# Tuning an antibody Fv against a PadR family regulator

The target is a PadR family transcriptional regulator from *Krasilnikovia cinnamomea*.

Target sequence: MHRVDTTQLLKGVLDLAVLAVLCEEDGYGYDILRRLRAAGLADVGDASVYGTLRRLFNAGYLTTYVVPSDEGPHRKYYALNPAGRAELQRGGKVWYGFASTMNDLLRERGTA

Starting Fv, numbered sequentially along each chain: VH: EVQLVESGGGLIQPGGSLRLSCAASGLTLRSRIMSWVRQAPGKGLEWVSVLFPEGITGYAGSVKGRFTISRDNSKNTLYLQMNSLRAEDTAVYYCARFGITLGFFVWGQGTTVTVSS VL: DIQMTQSPSSLSASVGDRVTITCRASQSVSNLLNWYQQKPGKAPKLLIYAAGYLQSGVPSRFSGSGSGTDFTLTISSLQPEDFATYYCQQSFVINGITFGPGTKVDIK

All structures here are computed, and so is every verdict on whether binding rises, falls or holds; nothing was measured.

## 1. Light N95T

Light N95T leaves predicted affinity about level. The asparagine only grazes target P68, while threonine rests against it. That closer fit brings no clear gain, so the starting Fv remains the working design.

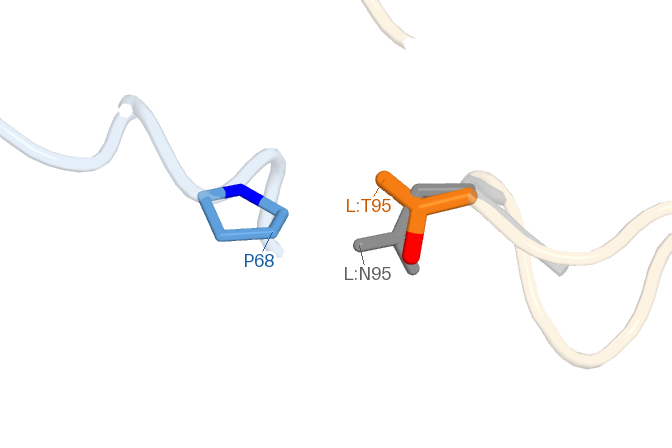
Light N95T beside target P68, with the old side chain gray, the new one orange and target residues blue. Each close-up shows one of several predicted models, with close polar atoms joined by dashes; the description keeps to bonds found in a majority of the models.

## 2. Heavy R32Y + heavy R97K + light N95G

Heavy R32Y + heavy R97K + light N95G gives a far poorer predicted binder, with no reliable pose. Both arginines engaged target E24: R32 through a salt bridge, R97 through a backbone hydrogen bond. Disturbing them is a plausible cause, though glycine also removes the light chain's faint touch on P68.

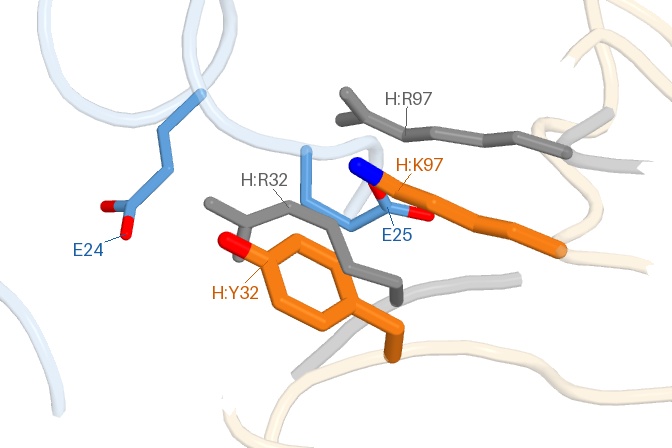
Heavy R32Y and R97K near target E24 and E25.

## 3. Heavy S31Y + heavy R97G + light I94R

With heavy S31Y + heavy R97G + light I94R, predicted affinity falls sharply and placement becomes uncertain. S31 only brushed target E25, but glycine cannot replace R97's bond to E24, and arginine puts a charge where I94 lay against target Y65. The damage cannot be assigned to one substitution.

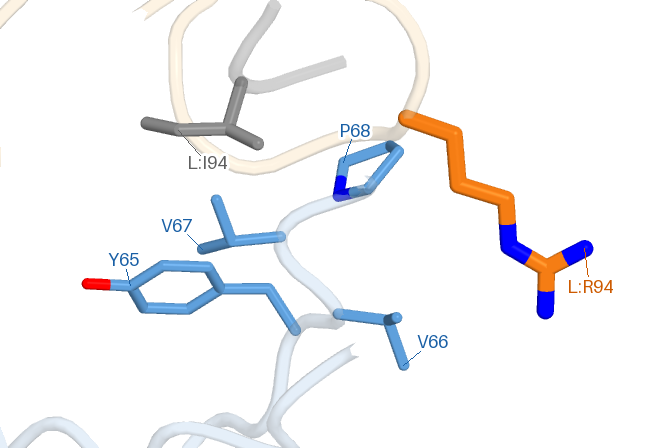
Light I94R near target Y65, V66, V67 and P68, with the variant laid onto the earlier design's pose.

## 4. Heavy R32N

Heavy R32N alone ranks far lower, and the model cannot dock it convincingly. Asparagine is too short and lacks the charge to reproduce the salt bridge with target E24. Together with variant 2, this suggests that the arginine is an anchor.

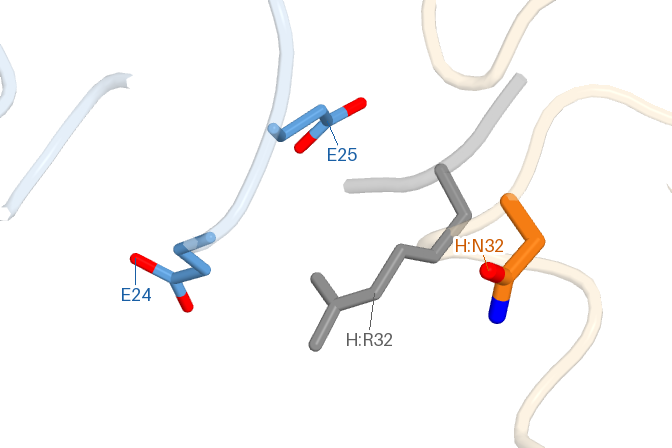
Heavy R32N near target E24 and E25.

## 5. Heavy I33V

Heavy I33V is a poorer predicted binder, again without a trustworthy pose. This CDR-H1 isoleucine lies against target E25 and D26 and makes a backbone hydrogen bond to E25. Valine keeps the backbone but is one carbon smaller, so a snug side-chain fit may matter.

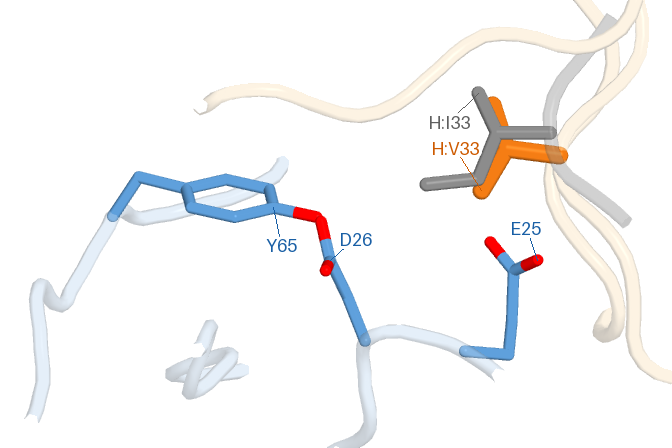
Heavy I33V near target E25, D26 and Y65.

## 6. Heavy I100F

The modelled interface improves with heavy I100F. Isoleucine at this CDR-H3 position touched target Y65; phenylalanine spans both Y65 and T63 and adds a backbone hydrogen bond to D26. The broad ring probably covers this strand surface better. The variant becomes the working design.

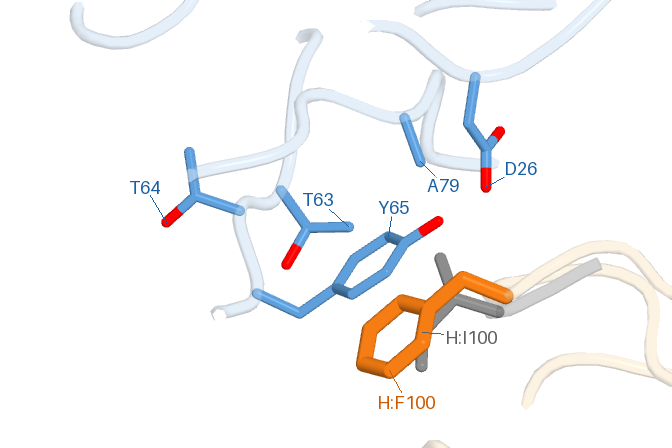
Heavy I100F near target D26, T63, T64, Y65 and A79.

## 7. Heavy L102D

Predicted affinity drops steeply with heavy L102D. Leucine leaned against target R85, and aspartate forms a salt bridge with it, while heavy R32 and F100 gain contacts with E25 and A79. These contacts do not explain the loss. Perhaps stripping water from the carboxylate costs more than the bridge repays.

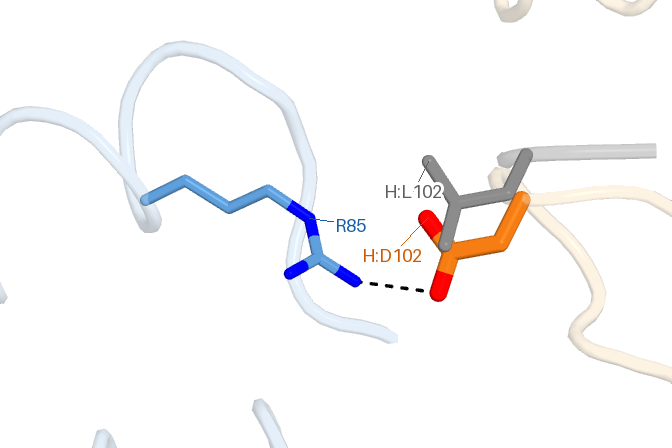
Heavy L102D beside target R85.

## 8. Heavy S31T + heavy I33D + heavy I56Q

Heavy S31T + heavy I33D + heavy I56Q ranks much lower and yields no dependable pose. Aspartate brings a negative charge to where I33 met acidic E25 and D26, making repulsion a likely contributor. Glutamine also replaces the hydrophobic I56 against target V67 and R75, while position 31 had little contact to lose.

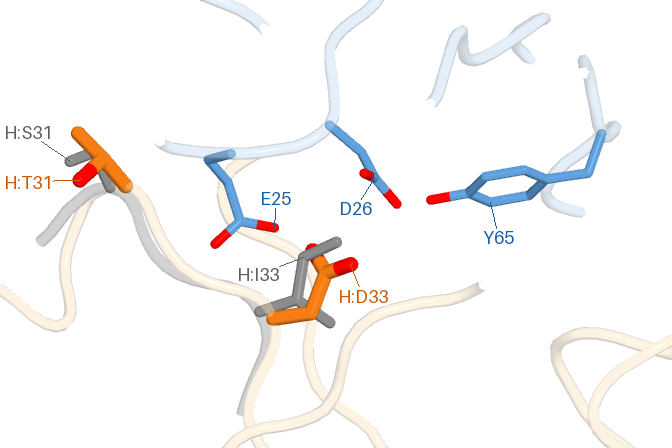
Heavy I33D and S31T near target E25, D26 and Y65, with the variant laid onto the earlier design's pose.

## 9. Light Y53V

Light Y53V makes little difference to predicted binding. Valine touches target P82 just as tyrosine did, so the ring seems dispensable. Elsewhere, heavy R97 loses a salt bridge to E25 and heavy F100 its bond to D26, without evident cost. The working design keeps tyrosine.

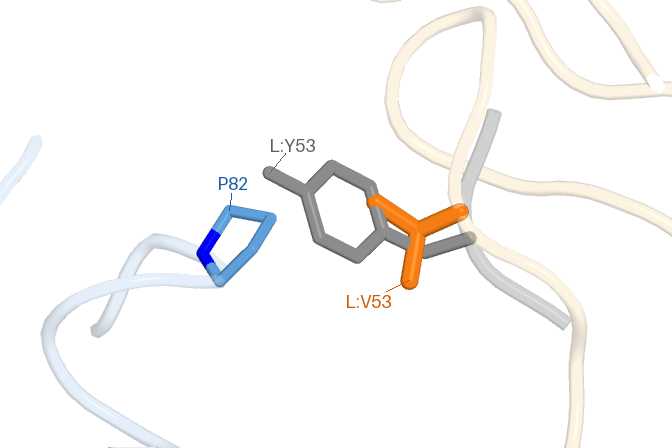
Light Y53V beside target P82.

## 10. Heavy F52Y + E54N + F100I

Under heavy F52Y + E54N + F100I, the modelled interface deteriorates badly, leaving the pose unresolved. Reverting position 100 undoes an earlier gain. In CDR-H2, tyrosine adds a hydroxyl where F52 nestled among target Y65, V67 and Y77, and asparagine removes the charge from Y77's hydrogen-bond partner. All three could contribute.

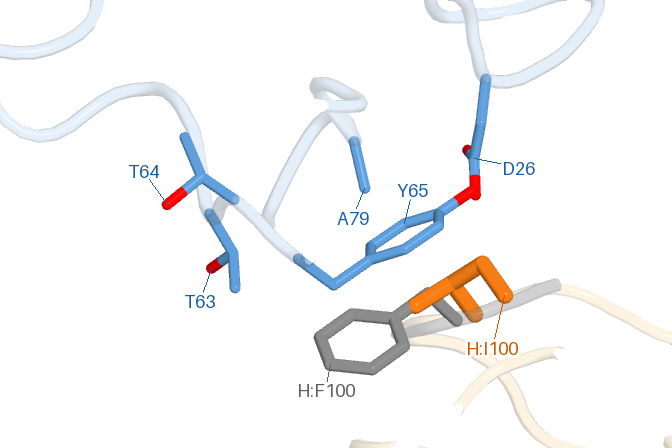
Heavy F100I near target D26, T63, T64, Y65 and A79.

## 11. Heavy E54Y

Heavy E54Y is a much poorer predicted binder that cannot be placed with confidence. Glutamate accepted a hydrogen bond from target Y77, close to positively charged R75. A bulky, neutral ring probably suits this spot less well than a carboxylate.

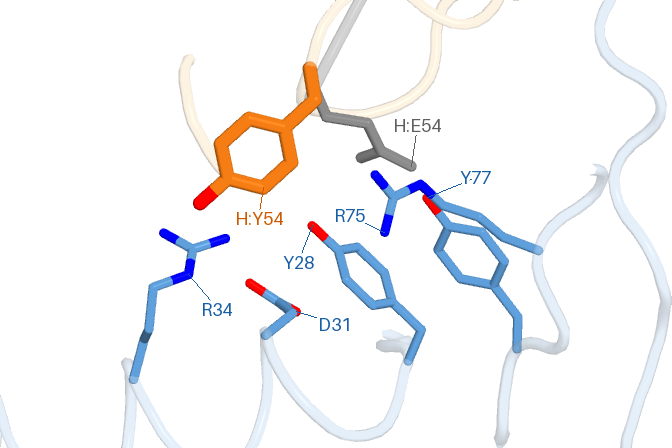
Heavy E54Y near target Y28, D31, R34, R75 and Y77, with the variant laid onto the earlier design's pose.

## 12. Heavy F98W + G99M

Predicted affinity rises with heavy F98W + G99M. The old residues hardly reached target E25 and D26. Now tryptophan meets Y65, and methionine lies along E24, E25 and D26, apparently filling space that glycine left empty.

Heavy R32, E54 and I56 also gain contacts, while heavy R97's salt bridge to E25 and light A50's contact with P82 disappear. Both substitutions enter the working design.

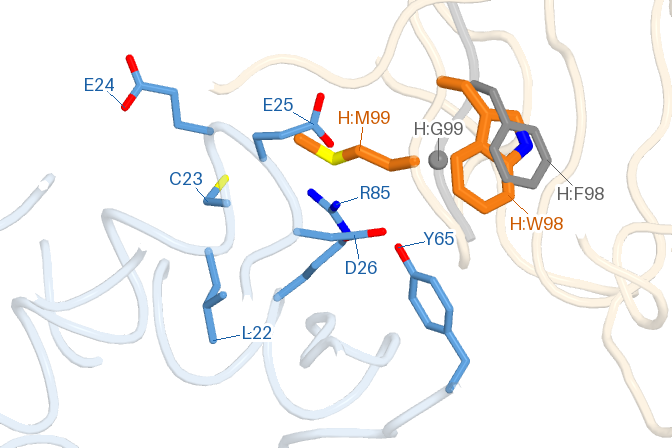
Heavy G99M and F98W near target L22, C23, E24, E25, D26, Y65 and R85.

## 13. Heavy W98F + F100Y

Heavy W98F + F100Y ranks about the same. Position 98 gives up target Y65, while Y100 preserves phenylalanine's contacts and also reaches A79. Either the two effects offset each other, or M99 supplied most of the previous gain. The working design retains W98 and F100.

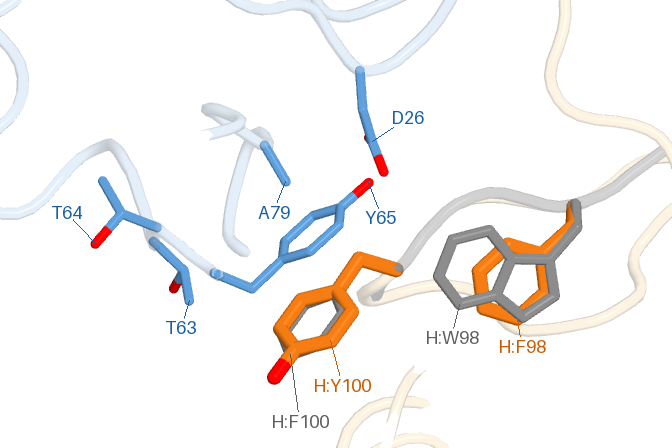
Heavy F100Y and W98F near target D26, T63, T64, Y65 and A79.

## 14. Heavy F52E

Heavy F52E causes a large fall in predicted affinity. Phenylalanine sat against target Y65, V67 and Y77, whereas glutamate only skims Y77. Heavy I33 also loses its hold on E25 and D26. New polar contacts from heavy E54 to Y28 and heavy R97 to E25 apparently cannot replace the lost packing.

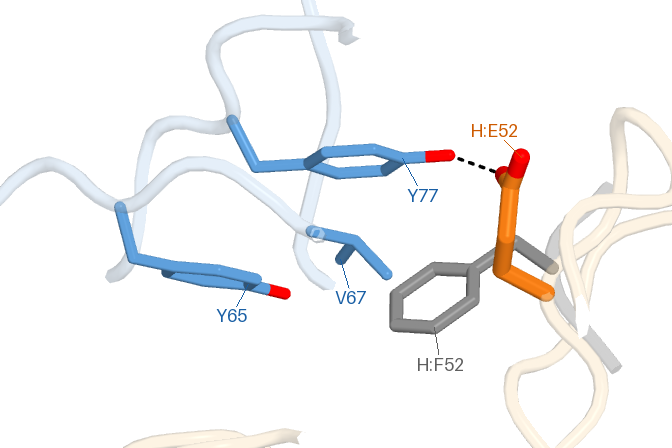
Heavy F52E near target Y65, V67 and Y77.

## 15. Heavy E54D + heavy G58N + light L32I

Heavy E54D + heavy G58N + light L32I makes a better predicted binder. The shorter aspartate keeps glutamate's contacts with target Y28, R75 and Y77 and adds a salt bridge to R75. N58 hydrogen-bonds to the backbone of P68, where glycine offered nothing, and light I94 and N95 settle against that proline.

Light position 32 has no stable target contact before or after. The new polar bonds may explain the gain, but none is tested alone. All three substitutions join the working design.

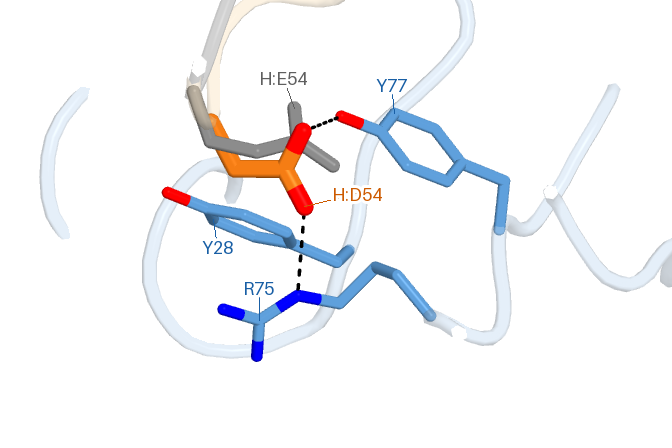
Heavy E54D near target Y28, R75 and Y77.

## 16. Heavy S31K + heavy T101V + light I94S

Predicted affinity holds roughly steady with heavy S31K + heavy T101V + light I94S. Lysine gives up the contacts that S31 now makes with target R34 and R35. Valine loses threonine's bond to the L80 backbone and moves from P82 to N81. Serine trades packing on Y65 and P68 for a bond to the V66 backbone. These positions may be tolerant, or the effects may cancel; the working design stands.

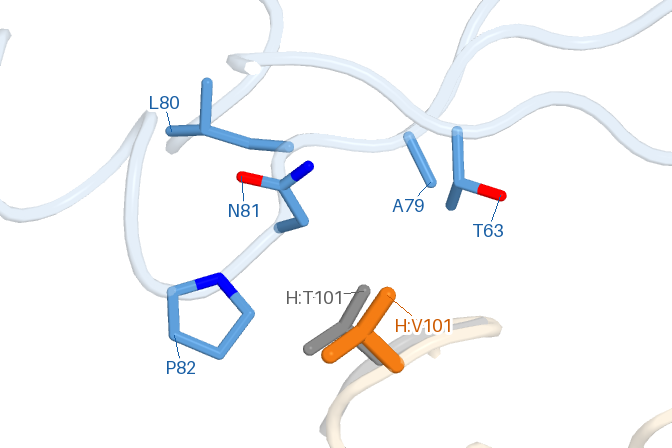
Heavy T101V near target T63, A79, L80, N81 and P82.

## The resulting design

The best design is variant 15, carrying heavy E54D + G58N + F98W + G99M + I100F and light L32I. It ranks far above the start, with a confidently modelled interface.

Final sequence: VH: EVQLVESGGGLIQPGGSLRLSCAASGLTLRSRIMSWVRQAPGKGLEWVSVLFPDGITNYAGSVKGRFTISRDNSKNTLYLQMNSLRAEDTAVYYCARWMFTLGFFVWGQGTTVTVSS VL: DIQMTQSPSSLSASVGDRVTITCRASQSVSNILNWYQQKPGKAPKLLIYAAGYLQSGVPSRFSGSGSGTDFTLTISSLQPEDFATYYCQQSFVINGITFGPGTKVDIK

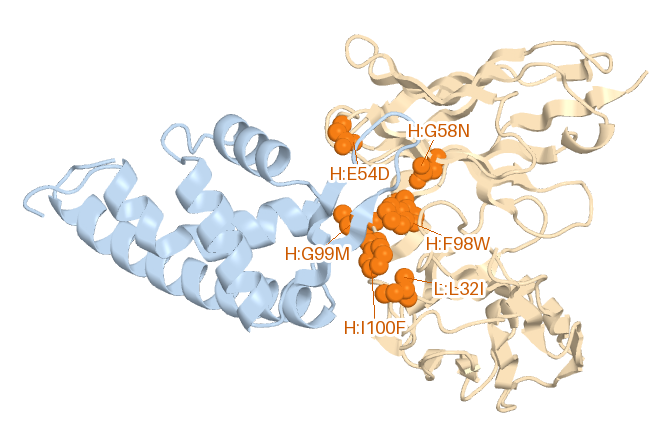
The final complex, with the target pale blue, the binder pale orange and side chains that differ from the start as orange spheres.

## What this target wants

The predictions favor an interface carried mainly by the heavy chain. The target's acidic E24–D26 stretch suits arginine at heavy 32, isoleucine at 33 and methionine at 99. Heavy R97 also looks worth keeping, though it was only changed in combinations.

The target's strand surface around T63, Y65, V67 and Y77 favors aromatics: phenylalanine at heavy 52, and phenylalanine or possibly tyrosine at 100. Beside it, R75 and Y77 suit a carboxylate at heavy 54, with aspartate in the best design alongside N58, which reaches the P68 backbone. Light 53 and 95 appear more forgiving.

The models argue against shrinking heavy 33, removing the charge at heavy 32, or putting a bulky ring at heavy 54. They also disfavor acids in place of hydrophobic residues at heavy 52 and 102, even when, as at 102, a salt bridge forms.